# Fitting a minibinder to papillomavirus protein E6

The site on E6, a papillomavirus protein, posed a problem of mixed chemistry. Its aliphatic and aromatic side chains lay among charged residues, spread over helices, strands and loops. A binder covering such a surface has to shield the greasy parts from water while compensating any polar groups that it buries along the way.

Target sequence: MYLTEQIMDRPKPRTVKELADTLVIPLIDLLIPCKFCNRFLSYFELLNFDHKCLQLIWTEEDLVYGLCSSCAYASAQLEFTHFFQFAVVGKDIETVEGTAIGNICIRCRYCFKLLDLVEKLATCYKFEQFYKVRNSWKGLCRHCGSVE

Starting binder, 94 residues: SPSPEERKKMIKAIKEAISLLEKILKESEKTGKIPFTEEDKERAKRLVKKANLNIAPVLLEMLYHYAQGGDYERGMRVLKNIIKFLKLALAELQ

Modelled complex:
Amino acid sequence: MYLTEQIMDRPKPRTVKELADTLVIPLIDLLIPCKFCNRFLSYFELLNFDHKCLQLIWTEEDLVYGLCSSCAYASAQLEFTHFFQFAVVGKDIETVEGTAIGNICIRCRYCFKLLDLVEKLATCYKFEQFYKVRNSWKGLCRHCGSVE
Amino acid sequence: SPSPEERKKMIKAIKEAISLLEKILKESEKTGKIPFTEEDKERAKRLVKKANLNIAPVLLEMLYHYAQGGDYERGMRVLKNIIKFLKLALAELQ
């Protein structure tokens, strides 16, 4: 039995909530820098990080990074522009992937939020598109869809 | 898992880190400022790495930022939390 593994070699937290709980730090005190710009995420960005189902990035030096809203948007635009592959209309994504849409991971093309089932089905109902970008699926979350 | 020799080195490193941070805590309580320098931060990070405490570097970075920014209240909470983590880790190794 490895006592050291249980207290010292723990899996690194992947969510903001797990990190805050592990550090015993209230969310308002937590300083997580953005991977791209190194500015600390705001309280609102910390709350939304987990809602978007984003994952924290850990370096070999045991430092942690997140992703701020501005850099998420900028990165998403660059990725879409430079790595767009093809688009499909609604439920045709199931034919391409050979599985039900509920089993297909799709992220918002603007903010990277992982789409829930309702968001995926809304795209299908409206006969809107899913986009294959750098070997991953993109769509439109309800928040970004309400602005567009 | 660590060998007996690795365990002894980990215990020594944790004790040194606690000593460093408790000295800073006492000075902070006397002065109302946290004298945690970049040099202190890098030394503490090396010590916690020797002890395989993979979450502690994050707390040391936070402590440094609060200390440099003059946020005494948050800095003191983080400092006390780091010392608590180190004491728990020490107790588990002994």
């Amino acid at each position: 039995m490895y006592l050291t593994e249980q207290i010292m070699d723990r899996p690194k937290p992947r969510t903001v909530k797990e990190l805050a709980d592990t550090l015993v730090i209230p969310l308002i005190d937590l300083l997580i820098p953005c991977k791209f710009c190194n500015r600390f995420l705001s309280y609102f960005e910390l709350l939304n990080f987990d809602h978007k189902c984003l994952q924290l990035i850990w370096t070999e030096e045991d430092l942690v990074y997140g992703l701020c809203s501005s850099c998420a948007y900028a990165s998403a635009q660059l990725e879409f522009t430079h790595f767009f592959q093809f688009a499909v209309v609604g439920k045709d994504i199931e034919t391409v992937e050979g599985t039900a849409i509920g089993n297909i991971c799709i992220r918002c093309r603007y903010c990277f939020k992982l789409l829930d089932l309702v968001e995926k089905l809304a795209t299908c109902y409206k006969f809107e598109q899913f986009y294959k970008v750098r070997n991953s699926w993109k769509g439109l979350c309800r928040h970004c869809g309400s602005v567009e | 898992s660590p060998s007996p020799e690795e365990r002894k080195k980990m215990i020594k490193a944790i004790k040194e880190a606690i000593s460093l941070l408790e000295k800073i805590l006492k000075e902070s309580e006397k002065t109302g400022k946290i004298p945690f320098t970049e040099e202190d931060k890098e030394r503490a990070k090396r010590l916690v790495k020797k002890a395989n405490l993979n979450i502690a570097p994050v707390l040391l970075e936070m402590l440094y930022h609060y200390a440099q920014g003059g946020d005494y209240e948050r800095g003191m909470r983080v400092l006390k939390n780091i010392i608590k983590f180190l004491k728990l880790a020490l107790a588990e190794l002994q």

Every effect on binding here was a computational call on a predicted interface, so neither structures nor outcomes were measured.

At the start, the binder met the target mainly through helices 3 and 4 and the loop leading into helix 3. Each mutant carried one substitution and was compared with the baseline, the best design up to that point.

## 1. E92K

E92K was predicted to make the binder more potent than the starting design. In helix 4, the glutamate had rested against target I7, whereas the lysine lay against target T4. Binder Y66 gained packing with target D29, while binder M10 loosened from target M8 and binder N54 lost its hydrogen bond to the backbone of target R10. No new salt bridge appeared, and these shifts did not clearly explain the gain. The mutant became the baseline.

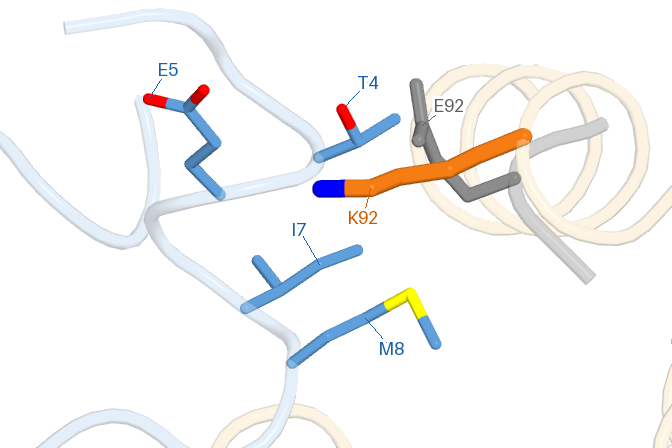
E92K near target T4, E5, I7 and M8, with the old side chain in gray, the new one in orange and target residues in blue. Dashes in these pictures mark polar contacts in a single prediction; a bond that most other predictions lack is treated as absent in the text.

## 2. N81V

The predicted call on N81V was reduced binding. From helix 4, the asparagine had hydrogen-bonded to the backbone of target L23 and V24. The valine instead touched target L31, with the binder in a different pose. A valine side chain cannot form hydrogen bonds, so the substitution probably removed an anchor that had positioned the helix.

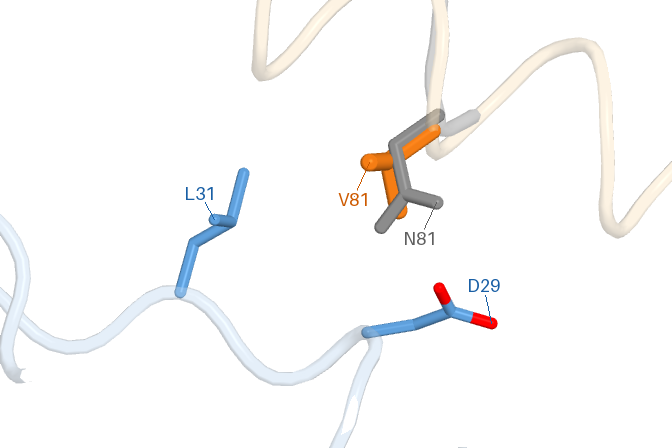
N81V beside target D29 and L31, with the old binder laid onto the new pose.

## 3. R77L

R77L seemed to hurt binding in the prediction. The arginine, also in helix 4, had formed a salt bridge with target D29. With leucine there, the binder sat differently and the new side chain met target F40. That nonpolar contact apparently did not make up for the lost charge pair.

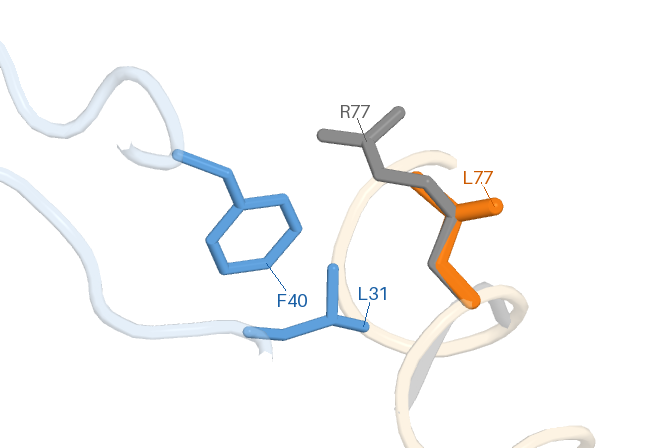
R77L beside target L31 and F40, with the old binder superimposed on the new pose.

## 4. Y66K

For modelled binding to the target, Y66K was severely detrimental. The helix 3 tyrosine had hydrogen-bonded to the backbone of target D29 while lying against target D29 and L31. The lysine mutant could not be placed on the target with confidence. A flexible, charged chain was presumably a poor stand-in for a flat ring with a firmly positioned hydroxyl.

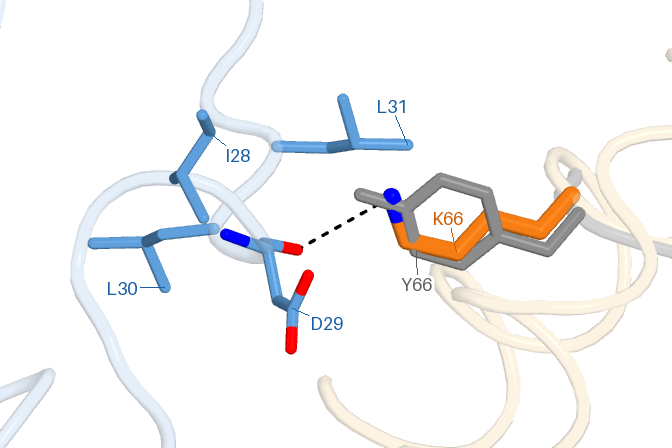
Y66K with target I28, D29, L30 and L31.

## 5. R77I

With R77I, the binder's engagement with the target was expected to be greatly impaired. The salt bridge from helix 4 to target D29 was no longer possible, and no reliable binding arrangement emerged. Like leucine, isoleucine removed the positive charge, the likely common cause. The contacts did not show why its penalty was larger.

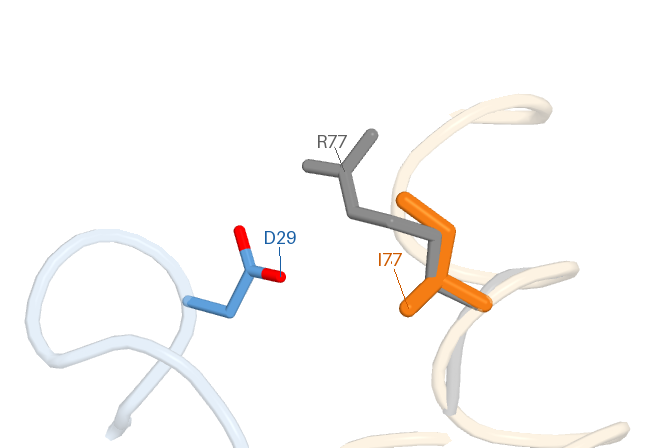
R77I near target D29, with the mutant laid onto the earlier design's pose.

## 6. M10F

M10F was predicted to leave the binder less potent than the baseline. The helix 1 methionine had only grazed target M8, and the phenylalanine found no lasting contact with the target. Target M8 gained binder N52 as a neighbour and lost binder L93. The rigid ring may have disturbed local packing, but the cause remained unclear.

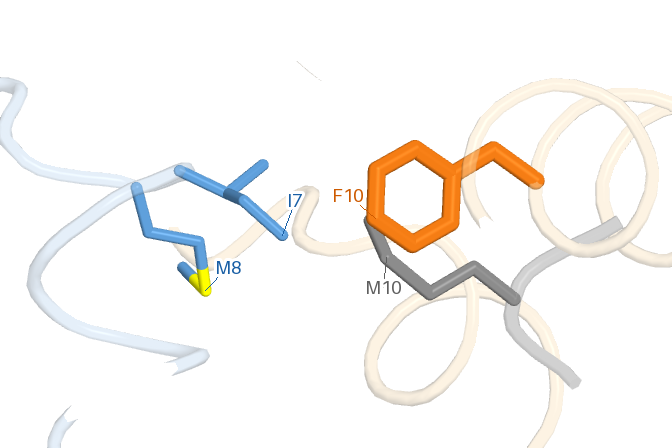
M10F with target I7 and M8.

## 7. Y66F

For Y66F, the computed call was weaker binding. The phenylalanine in helix 3 still leaned on target L31, but lost both the packing with target D29 and the hydrogen bond to its backbone. Binder R74 also lost its salt bridge to that aspartate. Since only the hydroxyl had been removed, that group probably helped organize the contacts around target D29.

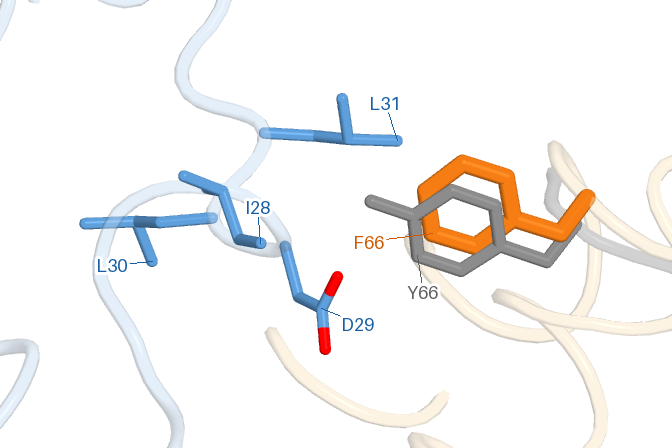
Y66F alongside target I28, D29, L30 and L31.

## 8. L53R

L53R seemed not to matter for predicted binding. In the loop before helix 3, the leucine had nestled against target M8, whereas the arginine merely brushed target T4. Binder L59 picked up target I25, while binder F85 and L93 parted from target I7 and M8, respectively. This edge of the site appeared forgiving, and the baseline was retained.

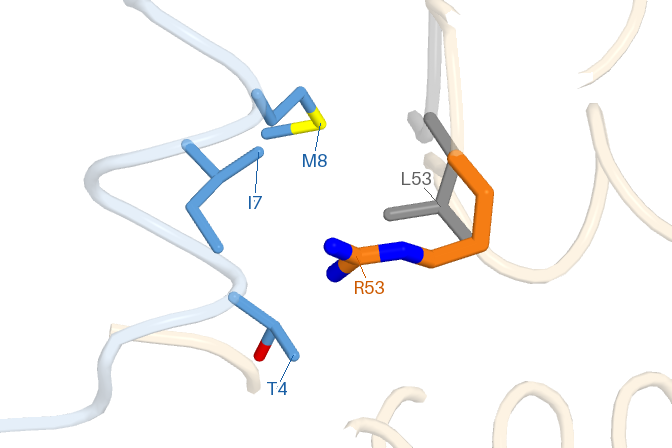
L53R with target T4, I7 and M8.

## 9. Y66R

Y66R was detrimental to computed binding. The arginine kept the hydrogen bond from helix 3 to the backbone of target D29, as well as the contact with target L31. It no longer packed against the aspartate, however, and binder N81 lost its hydrogen bond to the backbone of target V24. Taken with the lysine and phenylalanine mutants, this suggested that the position needed a ring and a hydrogen-bond donor together.

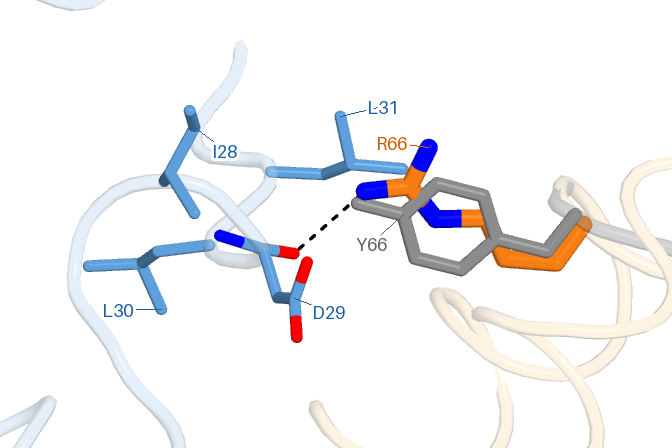
Y66R next to target I28, D29, L30 and L31.

## 10. N81F

Once the binder took on N81F, its predicted engagement was sharply impaired. Phenylalanine could not reproduce the asparagine's hydrogen bonds to the backbone of target L23 and V24, and the binder's placement became uncertain. The ring may also have been too bulky for this spot between helix 4 and the target.

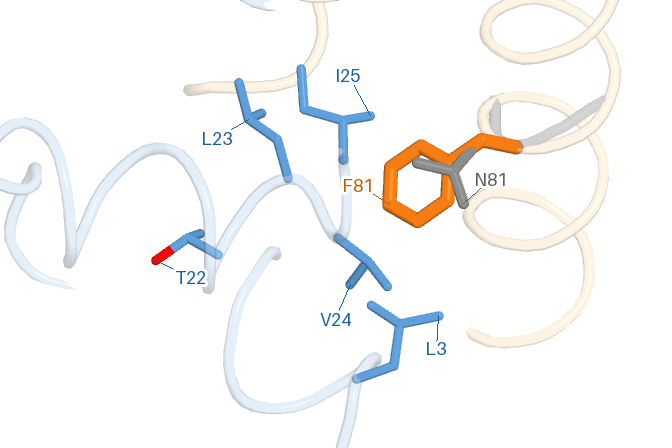
N81F near target T22, L23, V24 and I25, with the mutant laid onto the earlier design's pose.

## 11. F85W

F85W left the binder about as potent as the baseline in the prediction. The tryptophan in helix 4 rested on target I7, just as the phenylalanine had, although binder L93 lost touch with target M8. There seemed to be room for a larger ring but nothing extra for it to grip, and the substitution was not carried forward.

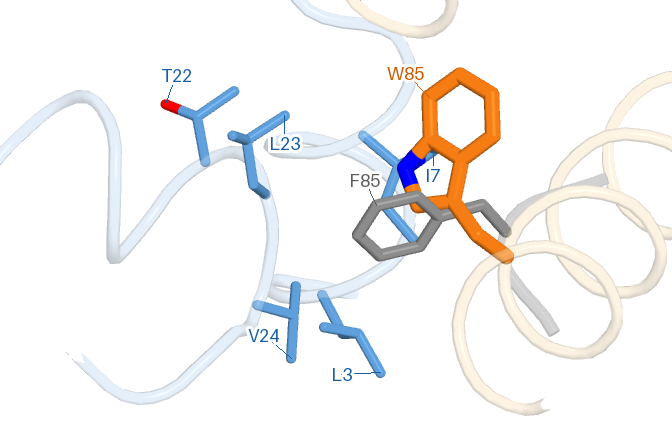
F85W with target L3, I7, T22, L23 and V24.

## 12. N81W

The predicted call on N81W was a large reduction in binding. The helix 4 amide that had bonded to the backbone of target L23 and V24 was gone, and no dependable model of the complex resulted. Valine, phenylalanine and tryptophan had all done worse than asparagine, which pointed to the lost hydrogen bonds, with size probably adding to the cost.

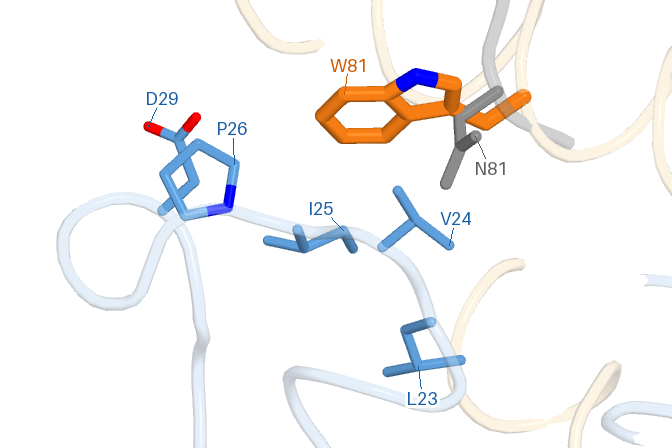
N81W with target L23, V24, I25, P26 and D29.

## 13. L59K

L59K seemed to help modelled binding. The helix 3 leucine had simply packed against target L23. Lysine kept that contact and added a hydrogen bond to the same residue's backbone, although binder Y66 lost its packing with target D29. The lysine's methylene groups likely stood in for leucine while its amine reached the carbonyl. This mutant, carrying E92K and L59K, became the baseline.

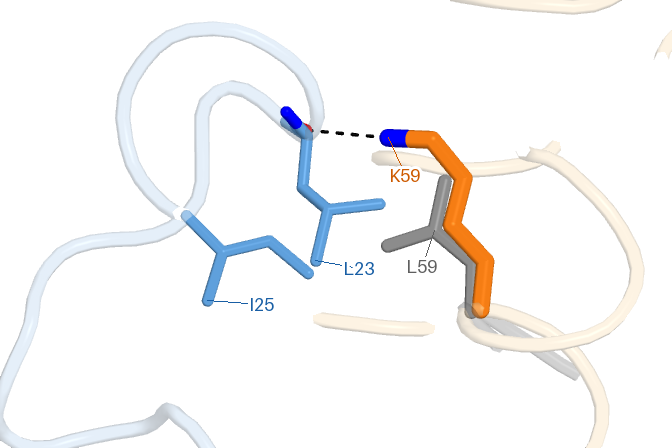
L59K with target L23 and I25.

## 14. I55M

For predicted binding, I55M was beneficial. Early in helix 3, the isoleucine had touched target T22, L23 and W58. Methionine kept these neighbours and also reached target K12 and P13 in a loop. Its longer, unbranched chain probably filled space that isoleucine could not. I55M joined E92K and L59K in the baseline.

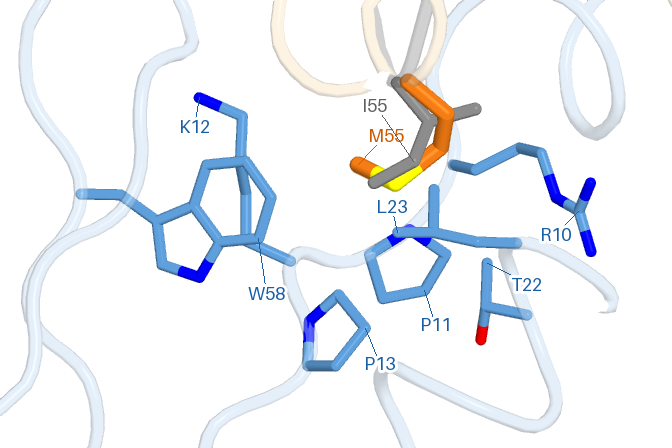
I55M among target K12, P13, T22, L23 and W58.

## 15. K59M

With K59M, engagement with the target was expected to be badly impaired. Methionine still lay against target L23 but gave up the hydrogen bond from helix 3 to its backbone. Binder E61 also left target L63, and binder N81 lost its packing with target I25 and its bond to the backbone of target V24. Both leucine and methionine trailed lysine here, suggesting that the amine supplied the advantage.

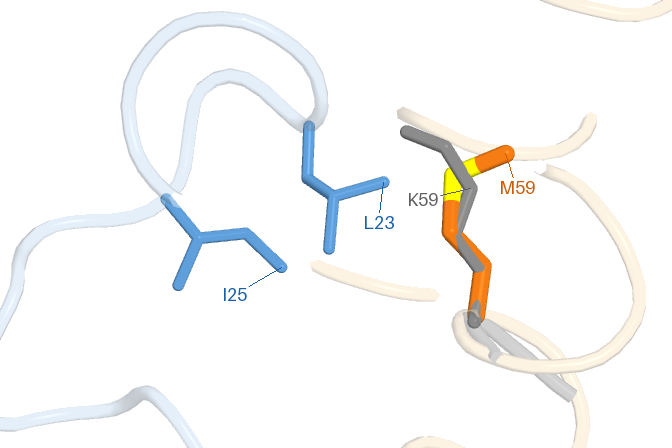
K59M beside target L23 and I25.

## 16. P2M

P2M was predicted to leave the binder's potency about unchanged. The proline, in the loop at the amino terminus, had no persistent contact with the target, and methionine only skimmed target T4. The position was probably too peripheral to matter, and the baseline kept its proline.

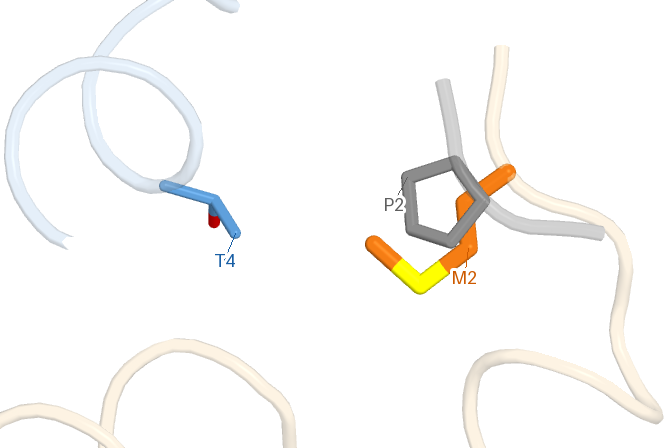
P2M with target T4.

## 17. P57K

On P57K, the computed call was reduced binding. The proline in helix 3 had sat against target D62. Lysine formed a salt bridge with that aspartate, and binder V58 gained contact with target L23, so the contacts alone did not explain the decline. Proline may have helped shape the start of the helix, and a salt bridge often yields little once the cost of shedding water is paid.

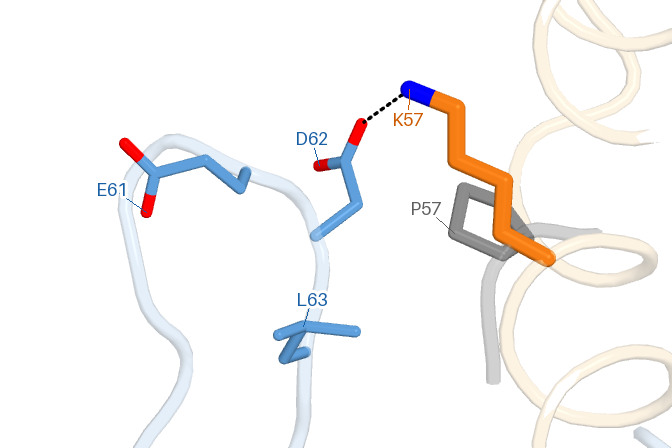
P57K with target E61, D62 and L63.

## 18. V58T

V58T seemed to make little difference to predicted binding. The helix 3 valine had contacted target W58, L63 and V64, whereas threonine touched target L23 and W58. Binder M62 meanwhile traded target I25 for L31. Threonine resembles valine in size and branching, which may have let the packing rearrange at little cost. The substitution was not kept.

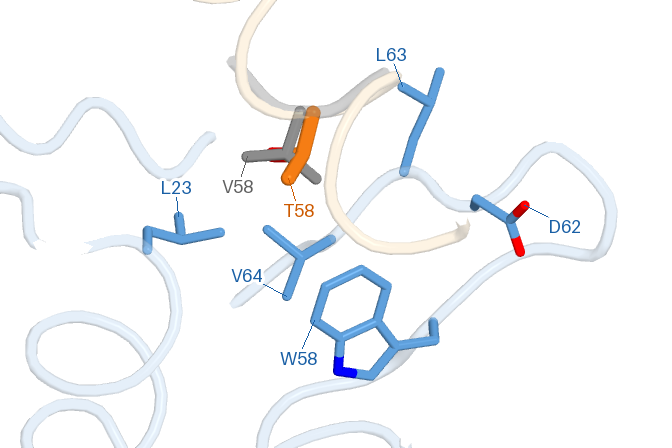
V58T among target L23, W58, D62, L63 and V64.

## The final design and what the target favored

The best design carried E92K, L59K and I55M. It was predicted to bind far better than the starting design, and its interface was modelled with confidence.

Final sequence: SPSPEERKKMIKAIKEAISLLEKILKESEKTGKIPFTEEDKERAKRLVKKANLNMAPVKLEMLYHYAQGGDYERGMRVLKNIIKFLKLALAKLQ

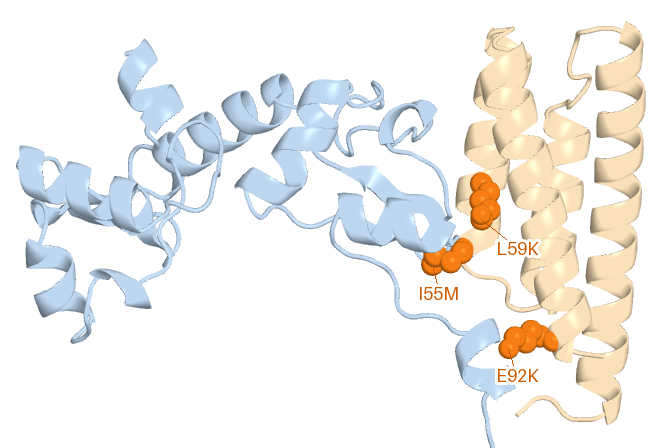
The whole final complex, with the target in pale blue, the binder in pale orange and the side chains changed by I55M, L59K and E92K as orange spheres.

The predictions favored a binder that laid helix 3 across the target's nonpolar side chains. At binder position 55, a long, flexible methionine did better than isoleucine, spanning target K12, P13, T22, L23 and W58. Position 58 accepted either valine or threonine, and position 57 preferred proline to lysine. Binder E61, M62 and H65 also packed against the target but were never varied.

The predictions also favored well-placed polar groups, particularly those that reached the target's backbone. On the binder, these were a lysine at 59 for target L23, a compact asparagine at 81 for target L23 and V24, and a tyrosine at 66, offering both ring and hydroxyl, for target D29 and L31. The charge of target D29 was met by binder R77 and the untested R74. Lysine was preferred to glutamate at 92, though it had no steady target contact in the final complex, and the substitutions at 2, 53 and 85 changed little.

The changes to avoid, by these predictions, were hydrophobic replacements for binder K59, R77 or N81, the loss of either ring or hydroxyl at Y66, and phenylalanine at 10. Added grease did not make up for a lost polar anchor, and a new salt bridge did not guarantee a better design.